The target is a polymerase nucleotidyl transferase domain-containing protein from Verrucomicrobiota.

Target sequence: MPIPALDEHGLLPAGVHDCTLEEVRLRFGRFQGSDVRGRLFARLAELLSELMRSELVASVVVDGSFVTAKPSPNDVDLLIVLKADHDWTADLGAFDYGLVSSTRMRRRFGFDVLVAEDGSRLYQRFVKFFSGNRENPTAAKGVLRIRL

Starting nanobody, numbered sequentially along the chain: QVQLQESGGGLVQAGGSLRLSCAASGHTFDISTMGWFRQAPGKEREFVGAITWSKGFPSYADSVKDRFTISRDNAKNTVYLEMNNLKPEDTAVYYCAARDGNLLLPEDPKLYKYWGQGTQVTVSS

The predicted pose of the binder on its target:
């Protein structure tokens, strides 16, 4: 399923667009004139490999300047979508804590991370938050979703 | 270690407003979410709202969502709770709390590692 073309403002069209990590690599992993995207994609791929091995994550929503036409993006914003059939309340082990720790994700990968359970109200609120266009609040933009 | 210090409590008449502050110090790089809780005498501690540090995304309890606003000032490591249209049932000790996690289950006090000493808010009828 190909990622849709960017609009005239360099943004994904409105909606949550299911895609594969390979599709992200082909479309956003390298632009001429900079190696910034290559480095960001390598870190994103490393993070997704860790999330996939956990078997606790259903999908990842990808936002930020990385999924735009910007030549040297500043960030990759992520929403980690947890499987709803796991108890995420207190007494998390070190590995499970690492999946929900925003500071650990910033330290290891340099990414801003939000976390929500699949199918939750919080998931819906975060997707709506990511879809907002900060420069043009009346226009919605799209985001990517990679199922794990 | 993170230390949290609340301020701004006091006595106010119903319909009035107050602004609470919570200053964080110490190893604040380890904080990703700040929350506000309150406890009235004889009642259990209750979630008021929370805000993410990086993106400033707020979450509120239903009972306060149209009256209270949470904001943050990252340069001062401070979170604010602006309370408007106060009612007598808002009378409580208000606690600031901090956690490393995101807004996953923001109402669960067990997920907050650091707590302030509390500040009294009294709303007279």
């Amino acid at each position: 399923m190909p990622i849709p073309a960017l609009d005239e403002h360099g943004l994904l069209p409105a909606g949550v667009h299911d895609c594969t990590l390979e599709e992200v690599r082909l479309r956003f992993g390298r632009f001429q004139g900079s190696d910034v995207r290559g480095r960001l994609f390598a870190r994103l791929a490393e993070l997704l490999s860790e999330l996939m091995r956990s078997e606790l994550v259903a999908s990842v929503v990808v936002d930020g300047s990385f999924v735009t036409a910007k030549p040297s993006p500043n960030d990759v914003d992520l929403l980690i979508v947890l499987k709803a059939d796991h108890d995420w309340t207190a007494d998390l082990g070190a590995f499970d804590y690492g999946l929900v720790s925003s500071t650990r994700m910033r330290r290891r990968f340099g990414f801003d991370v939000l976390v929500a359970e699949d199918g939750s109200r919080l998931y819906q609120r975060f997707v709506k938050f990511f879809s907002g266009n900060r420069e043009n609040p009346t226009a919605a933009k799209g985001v990517l979703r990679i199922r794990l | 270690q993170v230390q949290l210090q609340e301020s701004g409590g006091g006595l106010v008449q119903a319909g009035g407003s107050l602004r609470l502050s919570c200053a964080a110090s110490g190893h604040t790089f380890d904080i990703s979410t700040m929350g506000w809780f309150r406890q009235a005498p004889g009642k259990e501690r209750e979630f008021v709202g929370a805000i993410t540090w990086s993106k400033g995304f707020p979450s509120y309890a239903d009972s306060v969502k149209d009256r209270f606003t949470i904001s943050r000032d990252n340069a001062k490591n401070t979170v604010y709770l602006e309370m408007n249209n106060l009612k007598p049932e808002d009378t409580a000790v208000y606690y600031c709390a901090a956690r490393d996690g995101n807004l996953l289950l923001p109402e669960d006090p067990k997920l907050y590692k650091y707590w302030g000493q509390g500040t009294q808010v009294t709303v007279s009828s």

All structures and binding changes here are computational predictions, not measurements.

The first mutant carried L111I, in the nanobody's CDR3. The starting design had no reliable pose, so the leucine had no contacts to speak of. With this replacement, predicted binding held steady. The pose remained unresolved, and L111 stayed.

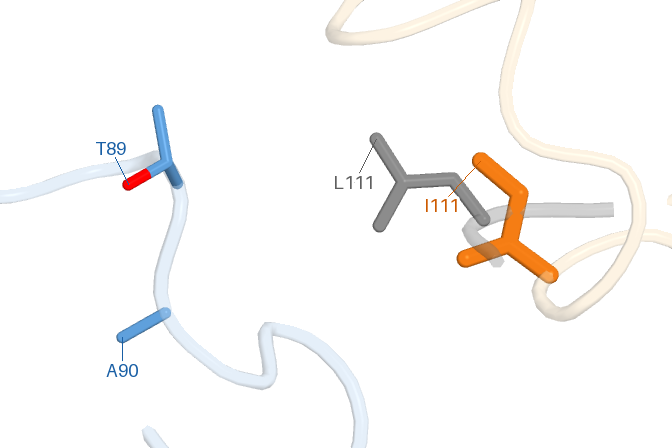
L111I near the target's T89 and A90, with the old side chain in gray, the new one in orange and target residues in blue. Here and below, any dashes link polar atoms that lie close in one sampled model; the text follows the consensus of the predictions, so the two can differ.

Next came S54Y in CDR2, where the serine likewise had no known partners. Predicted binding went up sharply, and a well-defined complex appeared. The tyrosine hydrogen-bonded to the target's D77 and packed against its D112, V113 and L114. A large ring with a polar tip probably suits this mix of acidic and greasy residues, covering a surface that serine is too short to reach. This became the best design so far.

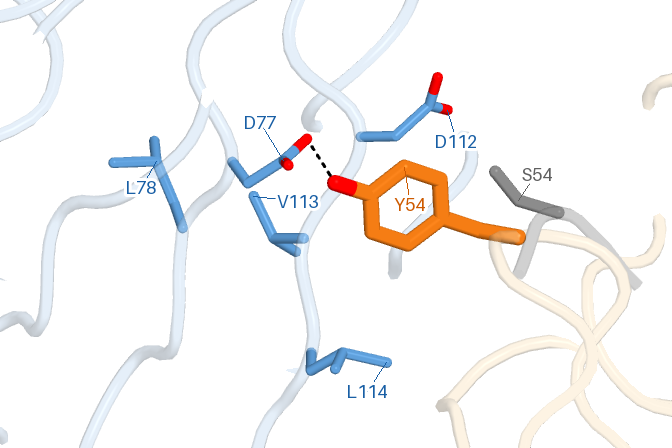
S54Y with the target's D77, D112, V113 and L114.

Y54R and F57Y changed that tyrosine along with a CDR2 neighbor that rested on the target's R125, F126 and F129. The pair was predicted to bind far more loosely than the best design so far, and no dependable pose remained. Arginine might seem a match for nearby aspartates, but it lacks the broad ring that lay on the target's V113 and L114. The added hydroxyl at binder position 57 could also have contributed. Neither replacement was kept.

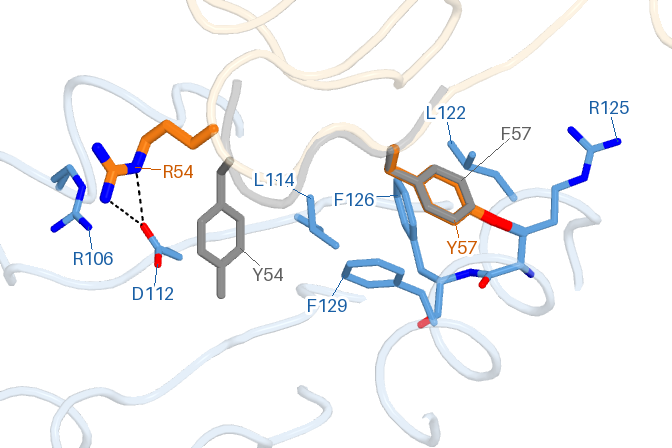
F57Y and Y54R with the target's D112, L114, R125, F126 and F129.

The next mutant combined Y54S with L104V, shortening a CDR3 leucine that touched the target's L82, L92 and V100. It performed far worse in the prediction, with no settled pose, and was dropped. Since this was just the starting design plus a valine, the missing tyrosine could explain the result by itself.

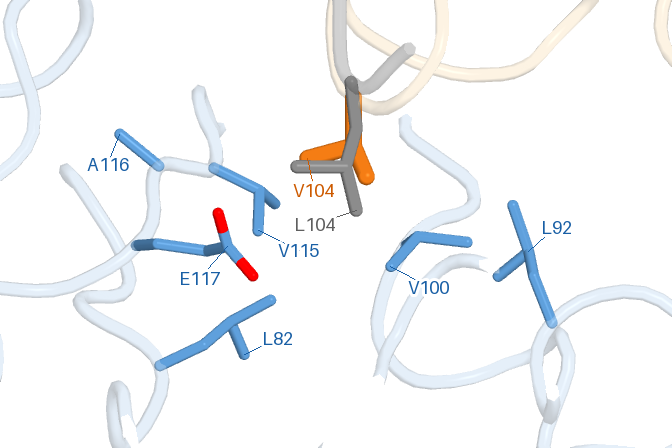
L104V with the target's L82, L92 and V100.

F29Q replaced a CDR1 phenylalanine whose backbone hydrogen-bonded to the target's R106. The computed outcome was strongly negative for binding. The glutamine only grazed the target's T103, while the binder's Y54 left D77, V113 and L114 for R106. The phenylalanine may therefore support the loop arrangement that puts Y54 in place. F29 stayed.

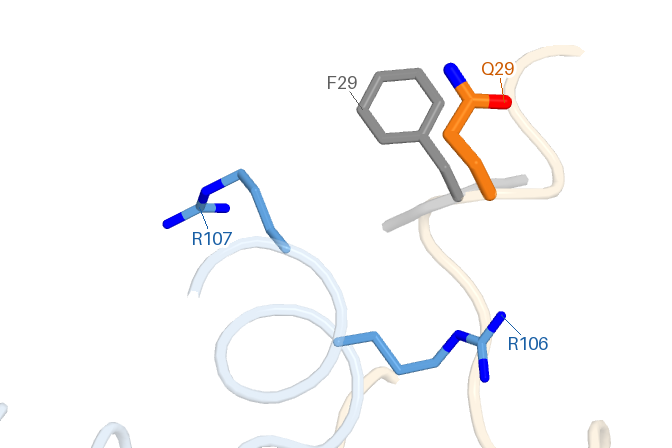
F29Q with the target's R106 and R107.

L104G and L105M altered adjacent CDR3 leucines, the first lying against the target's L82, L92 and V100, the second against its T89 and L92. When both were introduced, the modelled complex was much weaker and its pose became uncertain. Glycine removes a hydrophobic side chain and loosens the backbone, making it the likelier cause, although the methionine was not tested separately. Both were discarded.

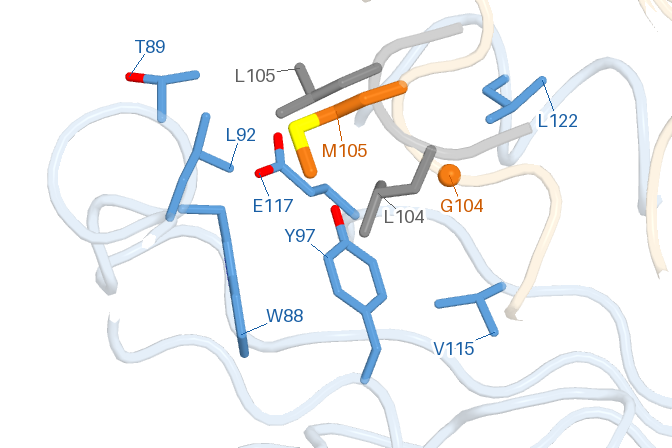
L104G and L105M with the target's T89, L92, V115 and E117.

Another mutant paired P58T with L105Y. The CDR2 proline had only brushed the target's R125, and the leucine sat on its T89 and L92. With these replacements, the prediction showed tighter binding. The backbone of T58 hydrogen-bonded to R125, while Y105 kept the T89 contact and both packed against and hydrogen-bonded to the target's E117. Tyrosine plausibly fits here because it offers a hydroxyl to the acid while retaining a nonpolar face.

The binder's F57 also traded R125 for L114, its Y54 lost V113, and its K55 lost a salt bridge to D77. Both replacements were carried forward, with their separate contributions unknown.

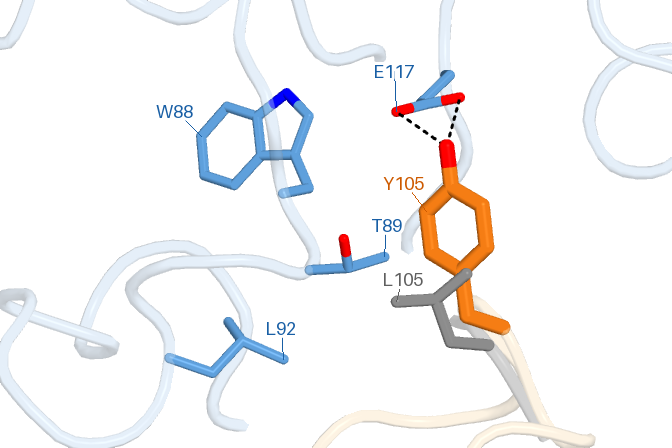
L105Y with the target's T89, L92 and E117.

G101F and D108L followed, both in CDR3. The glycine had made slight contact with the target's V100 and S102, and the aspartate with its T89. Predicted binding went up. F101 packed on V100 and L108 on T89, and the binder's N102 gained contact with the target's V115. Added nonpolar surface probably outweighed a cost nearby, where the binder's D100 lost its packing on the target's S101 and its hydrogen bonds to the backbone of S102 and T103. The pair joined the best design so far.

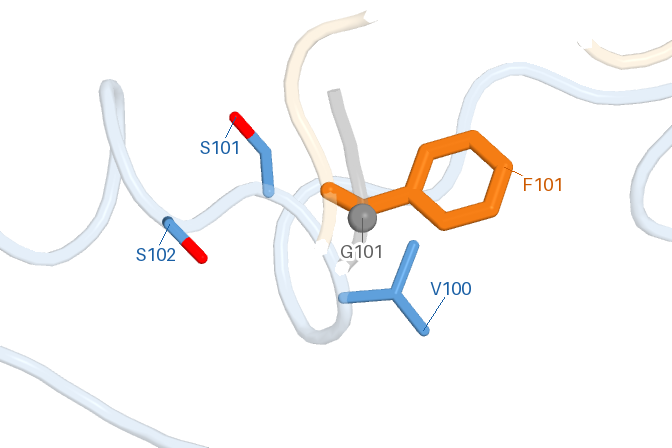
G101F with the target's V100, S101 and S102.

D30G removed a CDR1 aspartate that formed a salt bridge with the target's R107, and L108F enlarged the leucine resting on its T89. Predicted binding was about the same as for the best design so far. G30 merely skimmed T103, and F108 still lay on T89. Elsewhere, the binder's L104 lost its packing on V115, and its Y105 on E117. The salt bridge may be worth little, or the larger ring may have offset its loss. Neither replacement was adopted.

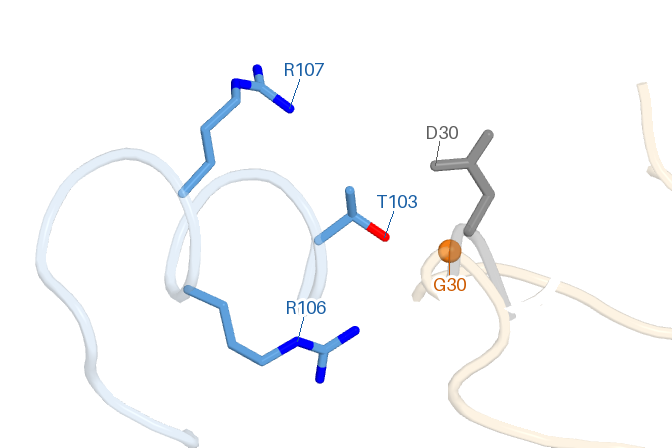
D30G with the target's T103, R106 and R107.

The next mutant carried T33G, L103F and L111K. The CDR1 threonine had no consistent contact, while the CDR3 leucines at 103 and 111 touched the target's L122 and L92, respectively. Against the target, this variant was predicted to perform better. G33 still had no steady partner, F103 packed on the target's F126, and K111 lay against T89 while hydrogen-bonding to the backbone of W88, T89 and A90.

A lysine's amino group suits the exposed carbonyls of a loop, and one aromatic ring often packs well on another, so either could have helped. The binder's Y54 also regained V113, and its D100 gained packing on S101 and a backbone hydrogen bond to Y97. All three replacements were kept.

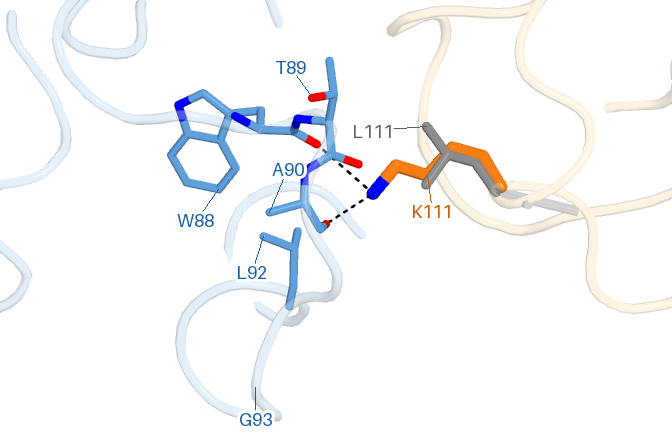
L111K with the target's W88, T89, A90 and L92.

Y54S, T58P and Y105L restored three starting residues. Y54 had held the target's D77 and D112 to L114, T58 had bonded to R125, and Y105 had touched T89 and E117. The computed effect on binding was strongly negative. S54 scarcely reached D112, and L105 lay on W88 and T89 with no bond to E117. P58 still made the backbone hydrogen bond to R125, so that contact did not require threonine. Losing the tyrosines seems the better explanation, and the mutant was set aside.

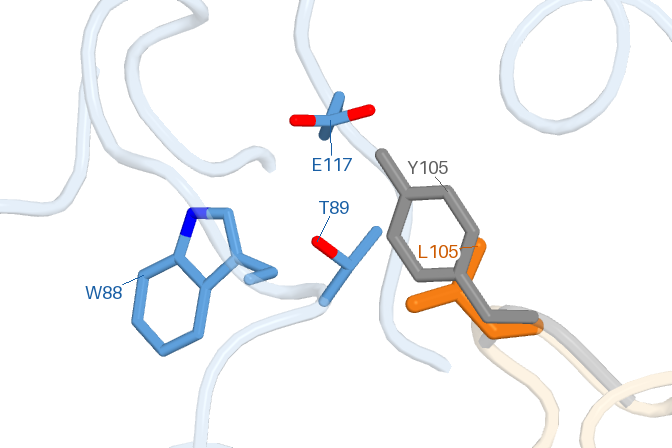
Y105L with the target's W88, T89 and E117.

Y54S was also paired with F101I, replacing a ring that by now lay against the target's L92, Y97 and V100. With both introduced, the predicted complex was far weaker. S54 had no lasting contact, whereas I101 kept Y97 and V100. The binder's D100 also lost its backbone hydrogen bond to Y97 and its bond to S101. The emptied tyrosine site was the more obvious damage, though isoleucine may have added to it. Neither was retained.

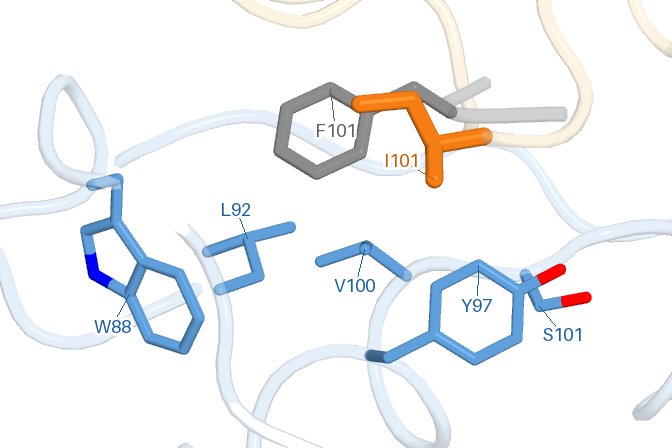
F101I with the target's L92, Y97 and V100.

F29S, K55R and L104P came together. F29 lightly touched the target's T103 and R107, K55 packed on F129 close to the like-charged R134, and L104 rested on V100 and V115. With these replacements, the prediction showed much looser binding and no trustworthy pose. Proline could distort CDR3, serine could remove support from CDR1, and arginine would leave the charge repulsion unresolved. The causes could not be separated, and none of the three was kept.

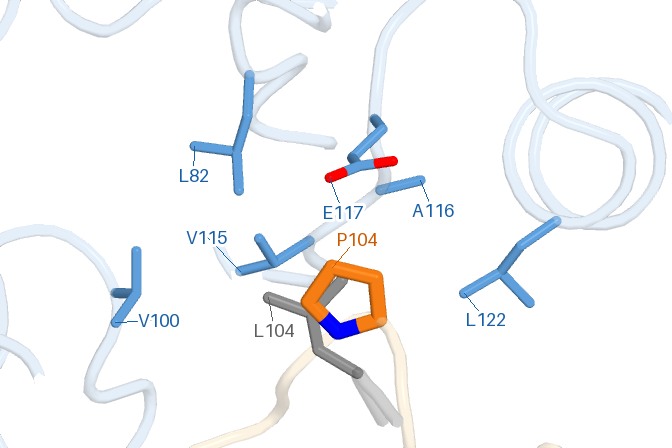
L104P with the target's L82, V100 and V115.

Y54H and K111R changed the tyrosine at the target's D77 and D112 to L114, and the lysine at its W88 to A90 loop. Predicted binding went down steeply. R111 preserved the backbone hydrogen bonds, though not the packing on T89, while H54 abandoned the tyrosine's partners for the target's R106. The binder's D100 lost some contacts too, and a new salt bridge between its K110 and the target's D91 did not compensate. Histidine's shorter, more polar ring probably could not fill the tyrosine's role. The pair was dropped.

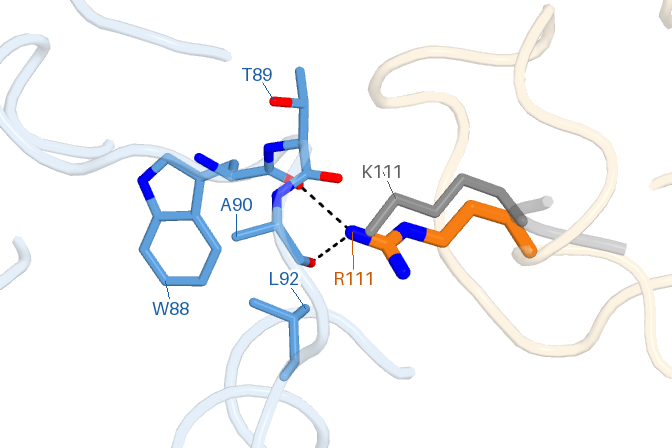
K111R with the target's W88, T89 and A90.

I31V trimmed a CDR1 residue in marginal contact with the target's T103. In predicted binding, it was about indistinguishable from the best design so far. Valine touched T103 just as lightly, suggesting that the missing carbon had done little. The binder's K55 was no longer close to the target's R134, without evident benefit. I31 stayed.

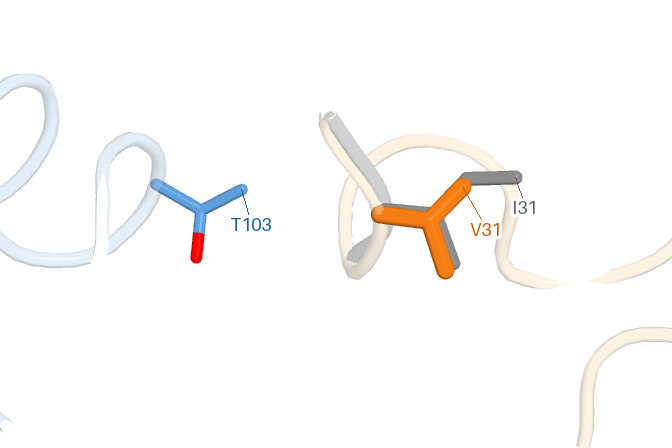
I31V with the target's T103.

F101M put a flexible side chain in place of the ring on the target's L92, Y97 and V100. The variant was predicted to perform on par with the best design so far. Methionine kept only V100, so a sizeable hydrophobic group against that valine may be enough. This also hinted that Y54S was the main problem in the mutant containing F101I. F101 remained.

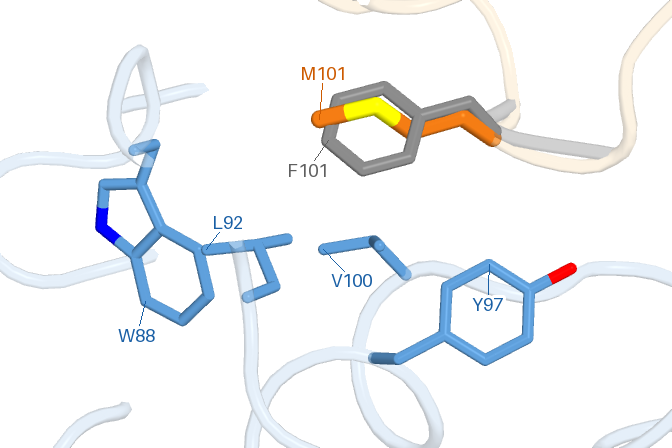
F101M with the target's L92, Y97 and V100.

D100N neutralized a CDR3 aspartate that hydrogen-bonded to the target's Y97, S101 and T103, and to the backbone of its S102 and T103. The computed outcome was strongly negative for binding. Asparagine kept a bond to Y97, packed on T103 and reached S101 through its own backbone, but lost the bonds to the target's backbone. S102 and T103 begin a helix, where exposed NH groups typically favor a negatively charged acceptor. A neutral amide probably caps that end less well, so D100 stayed.

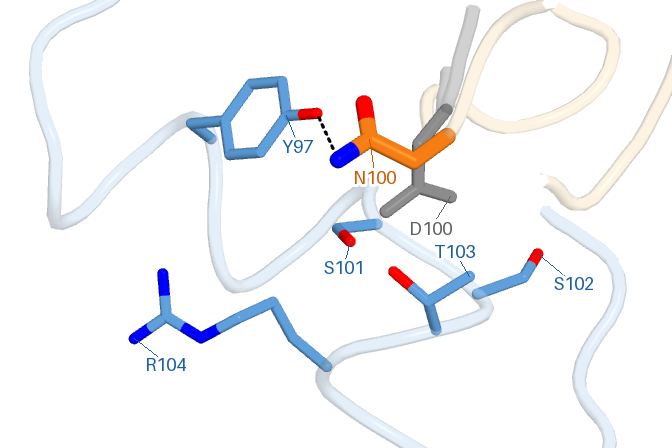
D100N with the target's Y97, S101, S102 and T103.

The best design overall carried T33G, S54Y, P58T, G101F, L103F, L105Y, D108L and L111K. It had a confidently modelled interface and was predicted to bind far better than the start.

Final sequence: QVQLQESGGGLVQAGGSLRLSCAASGHTFDISGMGWFRQAPGKEREFVGAITWYKGFTSYADSVKDRFTISRDNAKNTVYLEMNNLKPEDTAVYYCAARDFNFLYPELPKKYKYWGQGTQVTVSS

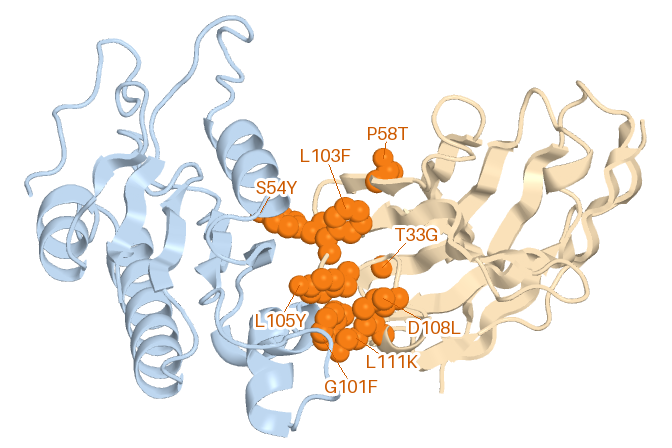
The final complex, with the target in pale blue, the binder in pale orange and side chains that differ from the start as orange spheres.

For this target, the predictions most clearly favor a tyrosine at binder position 54, bonding to the target's D77 and covering D112 to L114, and an aspartate at binder position 100, facing the helix start at S102 and T103. Every mutant that replaced either fared much worse, even with a substitute as close as asparagine for the aspartate.

Around these, the predictions favor hydrophobic binder side chains: phenylalanine or methionine at 101 against the target's V100, leucine at 104 against V100 and V115, and phenylalanines at 57 and 103 near F126. The target's T89 loop and E117 appear to suit tyrosine at binder position 105, a hydrophobic residue at 108 and lysine at 111. Apart from the methionine, these preferences rest on combined replacements and are less certain.

The predictions argue against a polar residue in place of the binder's F29, despite its slight direct contact, and more tentatively against shrinking L104 or making it proline. Binder positions 30 and 31 looked more forgiving.